The target is a bacterial type II toxin-antitoxin system VapC family toxin.

Target sequence: MTTLDGYLLDNNVISVLARPSDTRHASIGARLTALGDAPVMLPVIAIAEIEFGMAKATNPDPVQQSQFRAFFNRYPLHLGIDDNTIEPYSQIRAEIWRRHATPKPRGHKEKLPEQLKDRTTGKELGIDERDLLIASVAAQYNLVLATMDQNEGMKRIESAAASLVAKGSPILLRVSYWN

Starting binder: SKKEELLKLMKKKAKEYVKENGTKDINPKQVFFEILAESLKELGGGILLTQKEFEEYWEIFAEKLEKIIEKKKKQ

Predicted structure:
Amino acid sequence: MTTLDGYLLDNNVISVLARPSDTRHASIGARLTALGDAPVMLPVIAIAEIEFGMAKATNPDPVQQSQFRAFFNRYPLHLGIDDNTIEPYSQIRAEIWRRHATPKPRGHKEKLPEQLKDRTTGKELGIDERDLLIASVAAQYNLVLATMDQNEGMKRIESAAASLVAKGSPILLRVSYWN
Amino acid sequence: SKKEELLKLMKKKAKEYVKENGTKDINPKQVFFEILAESLKELGGGILLTQKEFEEYWEIFAEKLEKIIEKKKKQ
């Protein structure tokens, strides 16, 4: 029996891997090499963010642009949002809301999950909608999400998905933190 | 069910993949995710596999792909 693991790379991992001059390039590259023959995929949202960064540059760097696009071509399976993203996205987002929302007086509008605060610390949750979408694509395909993101937002997304599994949900999000 | 339709479609696409690409240098795990992504998009929404179902579909797909490759090599 052959164990199946595939990987989805977050934009911060892609950015380091595509840039040989990044001081983290060698260490993150070793993490990628350690995956062996495991399939590696890129989220369309992460590619779009990287292309946005290049499109807005005051002084475009053609060598850097070529390096990013070569990387996108080396890993040509790019996964976007589709109708199968709806359930992992909506369920994880709702679970974040349930865990952190407080009951509101009648007539007040409910806060969105990204506006909520941790009830224990009072700090904002730090939920980035792009991270939630990327995580939802990973869950949709049962992929391990590789990220350098050490903020509490991704950990809260991961925790919310784990809570859903504990309640019997088929939604499974696995995150590998690369440092 | 839509899940049974997914597996049937993936098997069909595995045959097409080998016909179009030949048998050399196939990475079965990569082909599985390529065909899974194509098949999910073609069938539309409402399909979410459990981890157990992913493992079962991978095992079935890998066995089917191997047989398709072997049959093609004999032609």

All the structures and binding effects here come from computation, not from experiment.

The first mutant combines F33H and E59D. Predicted verdict: a loss. The binder's Phe33 lies against target Leu4, Gly6, Pro39, Met41 and Leu143, whereas histidine keeps only Pro39 and Met41. A smaller, more polar ring probably suits this greasy patch less well. Binder residue 59 also lets go of target Met1.

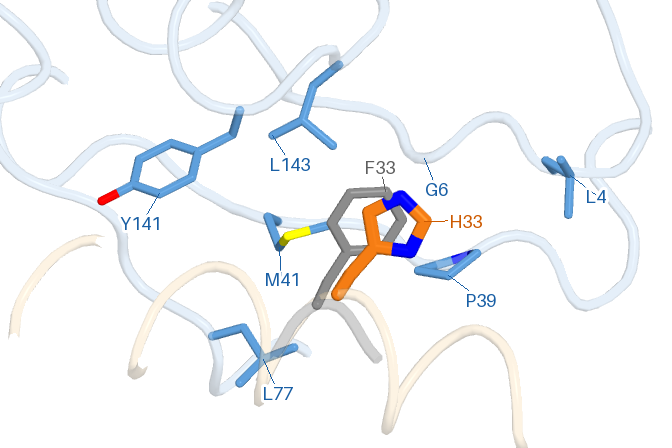
F33H beside target Leu4, Pro39, Met41 and Leu143, with the old side chain gray, the new one orange and the target blue. Each close-up shows one of several predicted models, with close polar atoms joined by dashes; the text follows the consensus of the predictions, so the two can differ.

Two substitutions are made to the starting binder, F33E and G45S. The predicted outcome is a steep decline, with no reliable bound arrangement. Burying a charge in Phe33's nonpolar site would be costly, though replacing binder Gly45, which only grazes target Asp83 and Asn84, could also strain its loop.

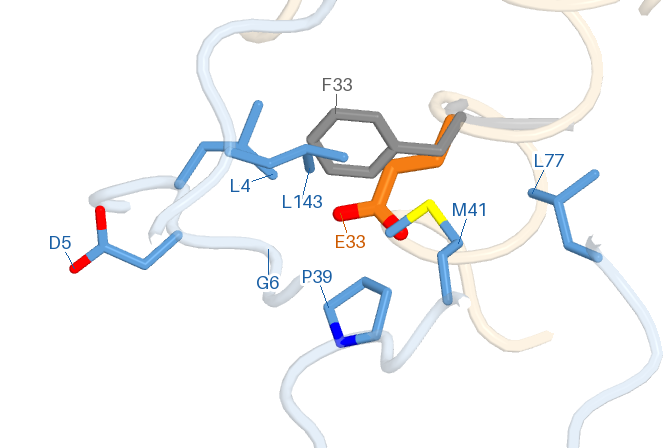
F33E overlaid on the earlier pose, near target Leu4, Pro39, Met41 and Leu143.

All told, the K41E/G46L mutant is expected to bind more weakly. Binder residue 41 gives up only a glancing contact with target Asp82. Leu46 reaches target Asp83 and Ile86, but binder positions 40, 44 and 46 lose their backbone hydrogen bonds to target Asn84. Glycine may allow a loop shape that leucine cannot.

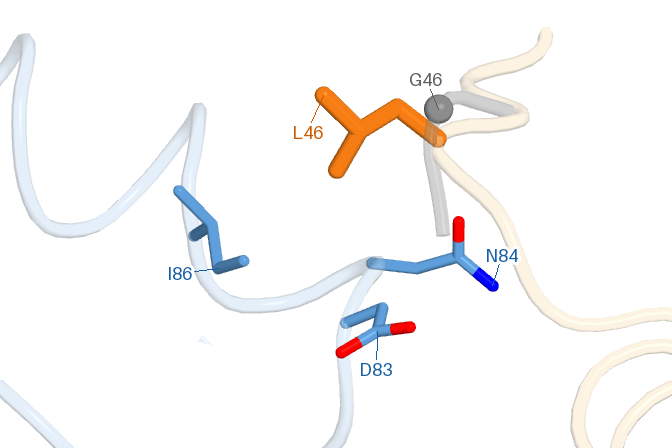
G46L with target Asp83, Asn84 and Ile86.

With L48P and F54L, predicted affinity falls relative to the current lead. Binder residue 48 leaves target Glu87, Pro170 and Ile171, and residue 54 leaves target Asn142. The binder shifts, and its Gly44, Gly46 and Ile47 lose their backbone bonds to target Asn84. Proline's rigidity or the missing aromatic ring could be responsible.

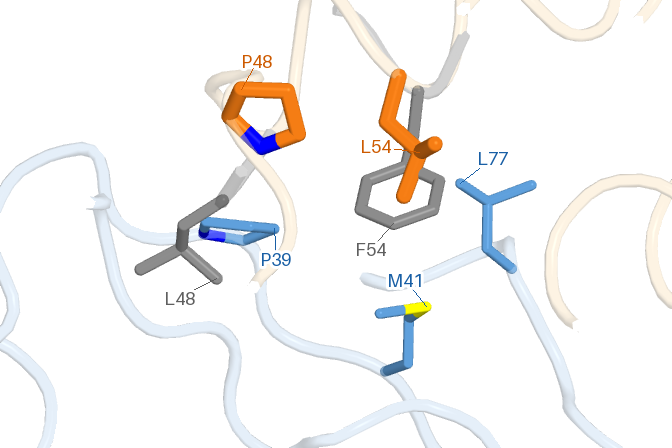
F54L and L48P, with the old binder overlaid on the new pose, and target Pro39, Met41 and Leu77.

Next come K29Q and G44T. Computed verdict: about neutral. The binder's Gln29 still rests on target Leu4 and Pro39 but lacks lysine's hydrogen bond to the Thr3 backbone, and binder Thr44 drops the bond to target Asn84. New hydrogen bonds, from binder Asn27 to target Asp37 and binder Gln51 to target Asn142, may compensate.

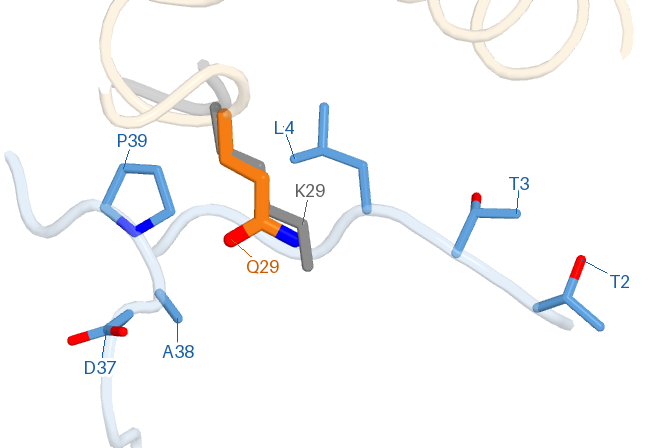
K29Q near target Thr3, Leu4 and Pro39.

The binder receives N27F and E59D, and the modelled outcome is essentially no change. Binder residue 27 loses a faint contact with target Asp37, residue 59 loosens on target Met1, and Gln51 gains a hydrogen bond to target Asn142. Tolerance of E59D here hints that F33H was the costlier half of the first mutant.

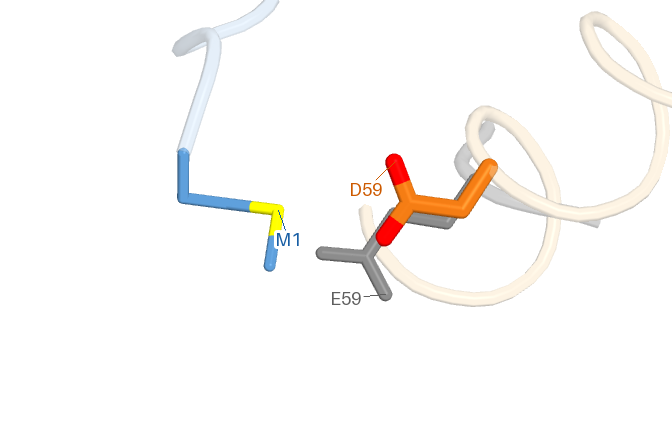
E59D beside target Met1.

The F33V/F54I mutant is predicted to bind far more weakly, and no convincing complex emerges. Both substitutions trade a flat ring for a smaller, beta-branched side chain less suited to a helix. Hydrophobicity alone seems insufficient at one or both positions.

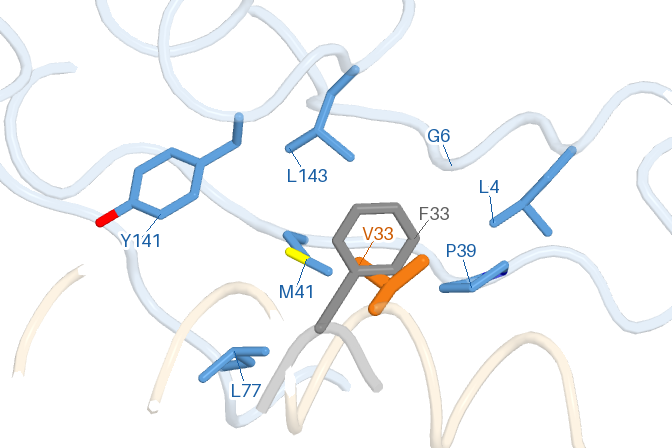
F33V among target Leu4, Pro39, Met41 and Leu143.

With F32N and L48A, computed affinity drops sharply, again without a dependable pose. In the current lead, Phe32 covers target Leu4 and Leu48 sits against target Glu87, Pro170 and Ile171. The mutant plausibly strips nonpolar surface from two separate parts of the interface.

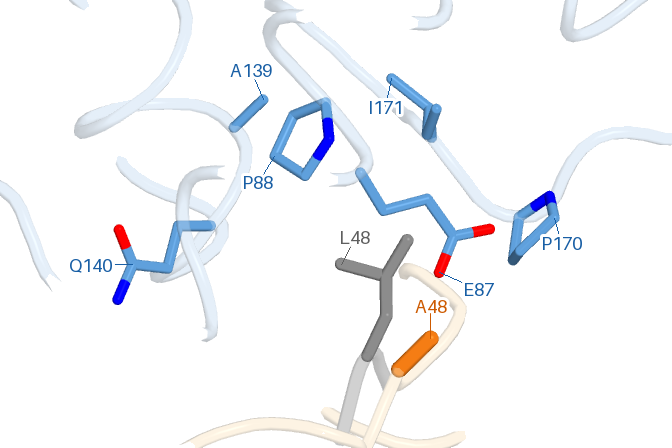
L48A overlaid on the earlier pose, near target Glu87, Pro170 and Ile171.

For F33L with E59L, the predicted verdict is a loss. The binder's Leu33 holds target Pro39, Met41 and Leu143 but misses Leu4 and Gly6, while its Leu59 leaves target Met1. Like histidine, leucine appears unable to span the whole patch that phenylalanine covers.

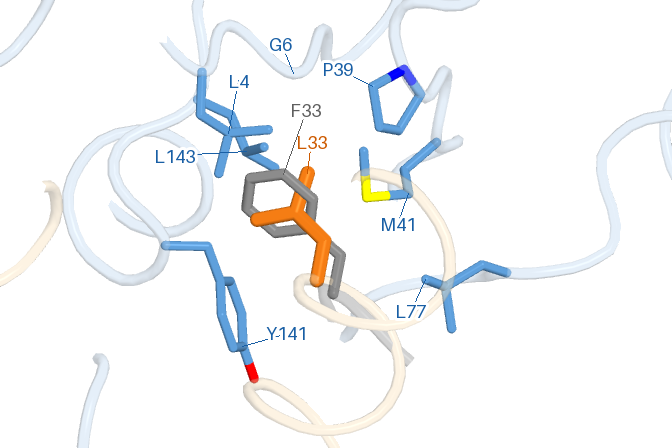
F33L with target Leu4, Gly6, Pro39, Met41 and Leu143.

F54S and W58T go in together, and the computed outcome is a decline. Binder Ser54 still meets target Asn142, but Thr58 replaces neither tryptophan's hydrogen bond to the target's Thr2 backbone nor its contact with Leu4. Binder Phe32 and Phe33 also lose Leu4, suggesting that these aromatics hold it cooperatively.

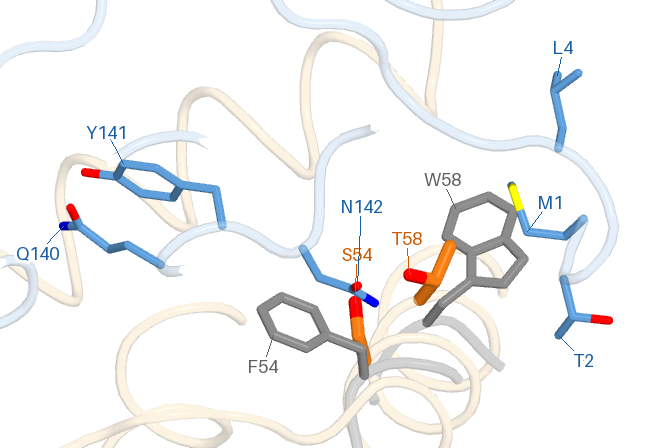
F54S and W58T near target Thr2, Leu4 and Asn142.

The A37H/E55Q mutant is expected to bind more strongly, and it becomes the current lead. Binder Ala37 touches only target Tyr141, while histidine also reaches Leu77 and Leu79. Binder Glu55 has no stable partner, but glutamine hydrogen-bonds to the backbone of target Thr2 and Leu4, probably because its amide can donate as well as accept. Either substitution, or both, may supply the gain.

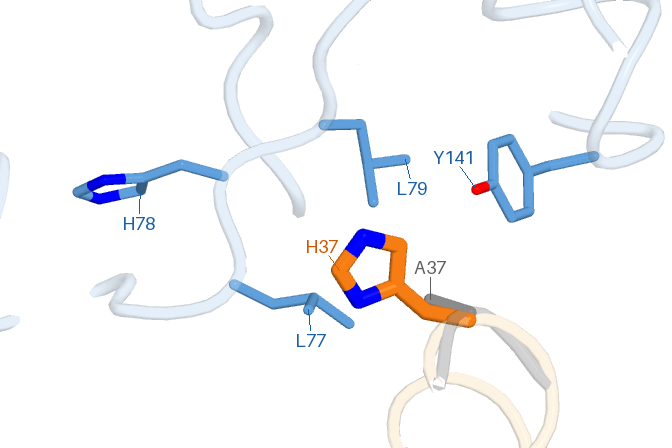
A37H with target Leu77, Leu79 and Tyr141.

Adding L36F and L49F puts predicted affinity far below the current lead. The binder's Phe36 still contacts target Tyr141, and its Phe49 only brushes target Asn142 and Pro170. Hydrogen bonds from binder Leu40 to target Asn84 and binder Gln55 to target Thr2 disappear, so the extra bulk may disturb how the binder seats.

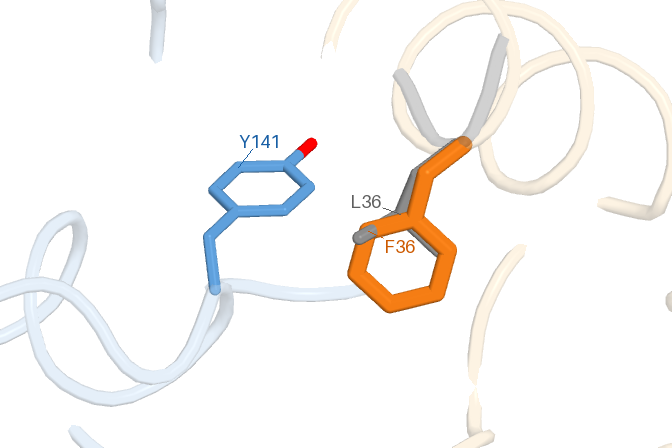
L36F beside target Tyr141.

Then come I47L and Q55N. Modelled verdict: a loss. Binder Leu47 preserves the backbone bond to target Asn84, but Asn55 merely skims target Thr3 and Leu4, and binder Trp58 loses its bond to target Thr2. Asparagine has glutamine's amide on a shorter arm, which is probably too short to reach the target backbone.

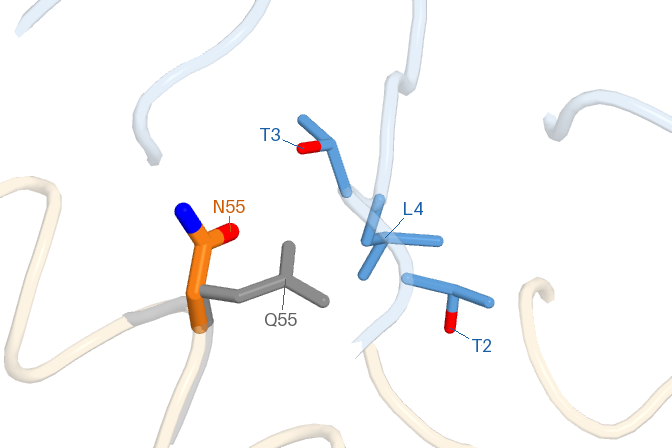
Q55N near target Thr2, Thr3 and Leu4.

The current lead is given H37W and I47N, and the predicted outcome is a large decline. Binder Trp37 swaps target Leu77 for Met41, and binder Asn47 loses the backbone bond to target Asn84. Binder Leu36 and Leu40 come off target Tyr141, with Leu40 also releasing Asn84, although new contacts form with target Leu77 and Arg174. Tryptophan may be too large, or asparagine may unsettle the loop.

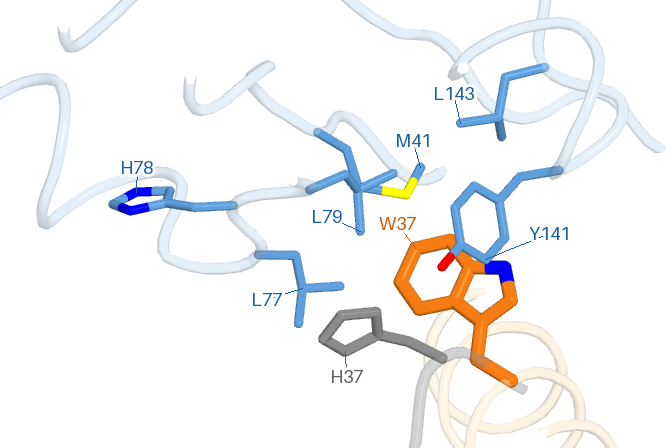
H37W among target Met41, Leu77, Leu79 and Tyr141.

The K29H/L36M mutant is computed to bind much more weakly. Binder His29 keeps lysine's contacts with target Leu4 and Pro39, while binder Met36 no longer rests on target Tyr141. Leucine's shape may matter at 36, but so modest a change in contacts does not fully explain the drop.

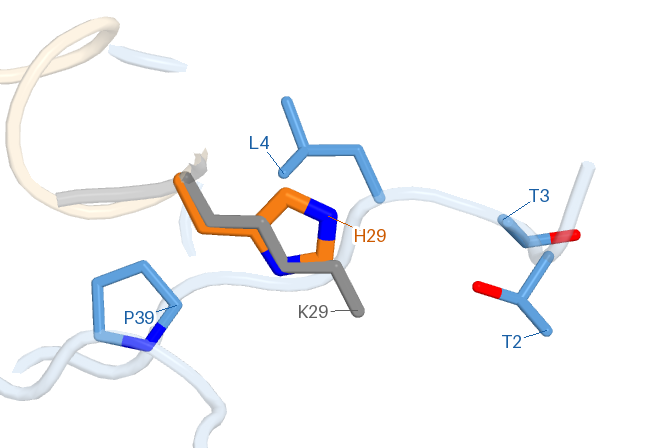
K29H near target Thr3, Leu4 and Pro39.

With Q51P and I68V, predicted affinity rises, and this mutant becomes the current lead. Binder Pro51 keeps glutamine's contact with target Leu172, and residue 68 stays off the interface. Binder Asn27 and Lys29 gain hydrogen bonds to the backbone of target Asp37 and Thr3, respectively, and Lys29 also meets Asp5. Meanwhile, binder Leu40 loses target Asn84 and binder Leu48 loses target Ile171. Proline might steady the start of the third helix, but the contacts do not reveal which substitution helps.

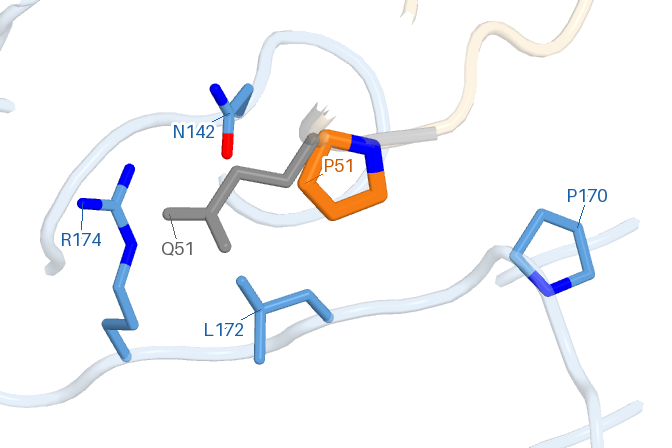
Q51P near target Asn142, Pro170 and Leu172.

That mutant is the best design overall. It carries A37H, Q51P, E55Q and I68V, and is predicted to bind far better than the starting binder, with a confidently modelled interface.

Final binder: SKKEELLKLMKKKAKEYVKENGTKDINPKQVFFEILHESLKELGGGILLTPKEFQEYWEIFAEKLEKVIEKKKKQ

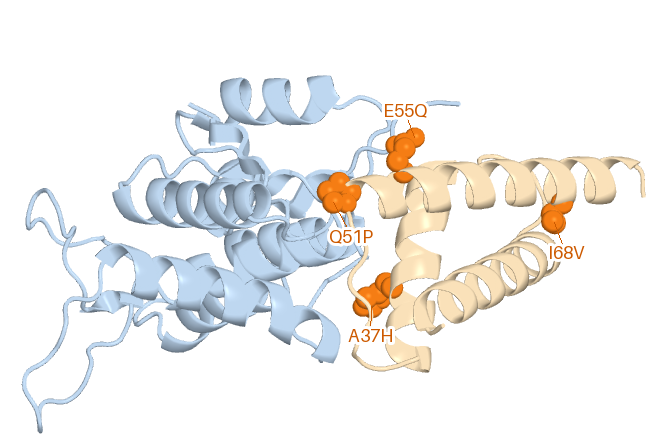
The final complex, with the target pale blue, the binder pale orange and the substituted side chains as orange spheres.

For this target, the predictions favor an aromatic cluster around its Leu4, made of binder Phe32, Phe33, Phe54 and Trp58. Phe33 also spans target Pro39, Met41 and Leu143, and every mutant replacing it fares worse. Along the same binder helix, leucines at 36 and 40 suit target Tyr141, and a medium-sized histidine at 37 reaches target Leu77 and Leu79.

The favored polar contacts run mostly to the target's backbone, from binder Gln55 and Trp58 to Thr2 and from binder Lys29 to Thr3. Lys29 also forms a salt bridge with target Asp5, although glutamine appears tolerable there. The binder's loop should keep Gly46 and Ile47 placed for backbone bonds to target Asn84, with Leu48 against target Glu87 and Pro88 and the nearby Pro51 against target Leu172. Binder positions 27, 44 and 59 look more forgiving.

Since the substitutions all come in pairs, individual preferences remain inferences. Still, the predictions argue against shrinking the aromatics, putting a charge at 33, replacing Leu36 or Leu48, crowding 37 with tryptophan, adding bulk at 46 or shortening Gln55.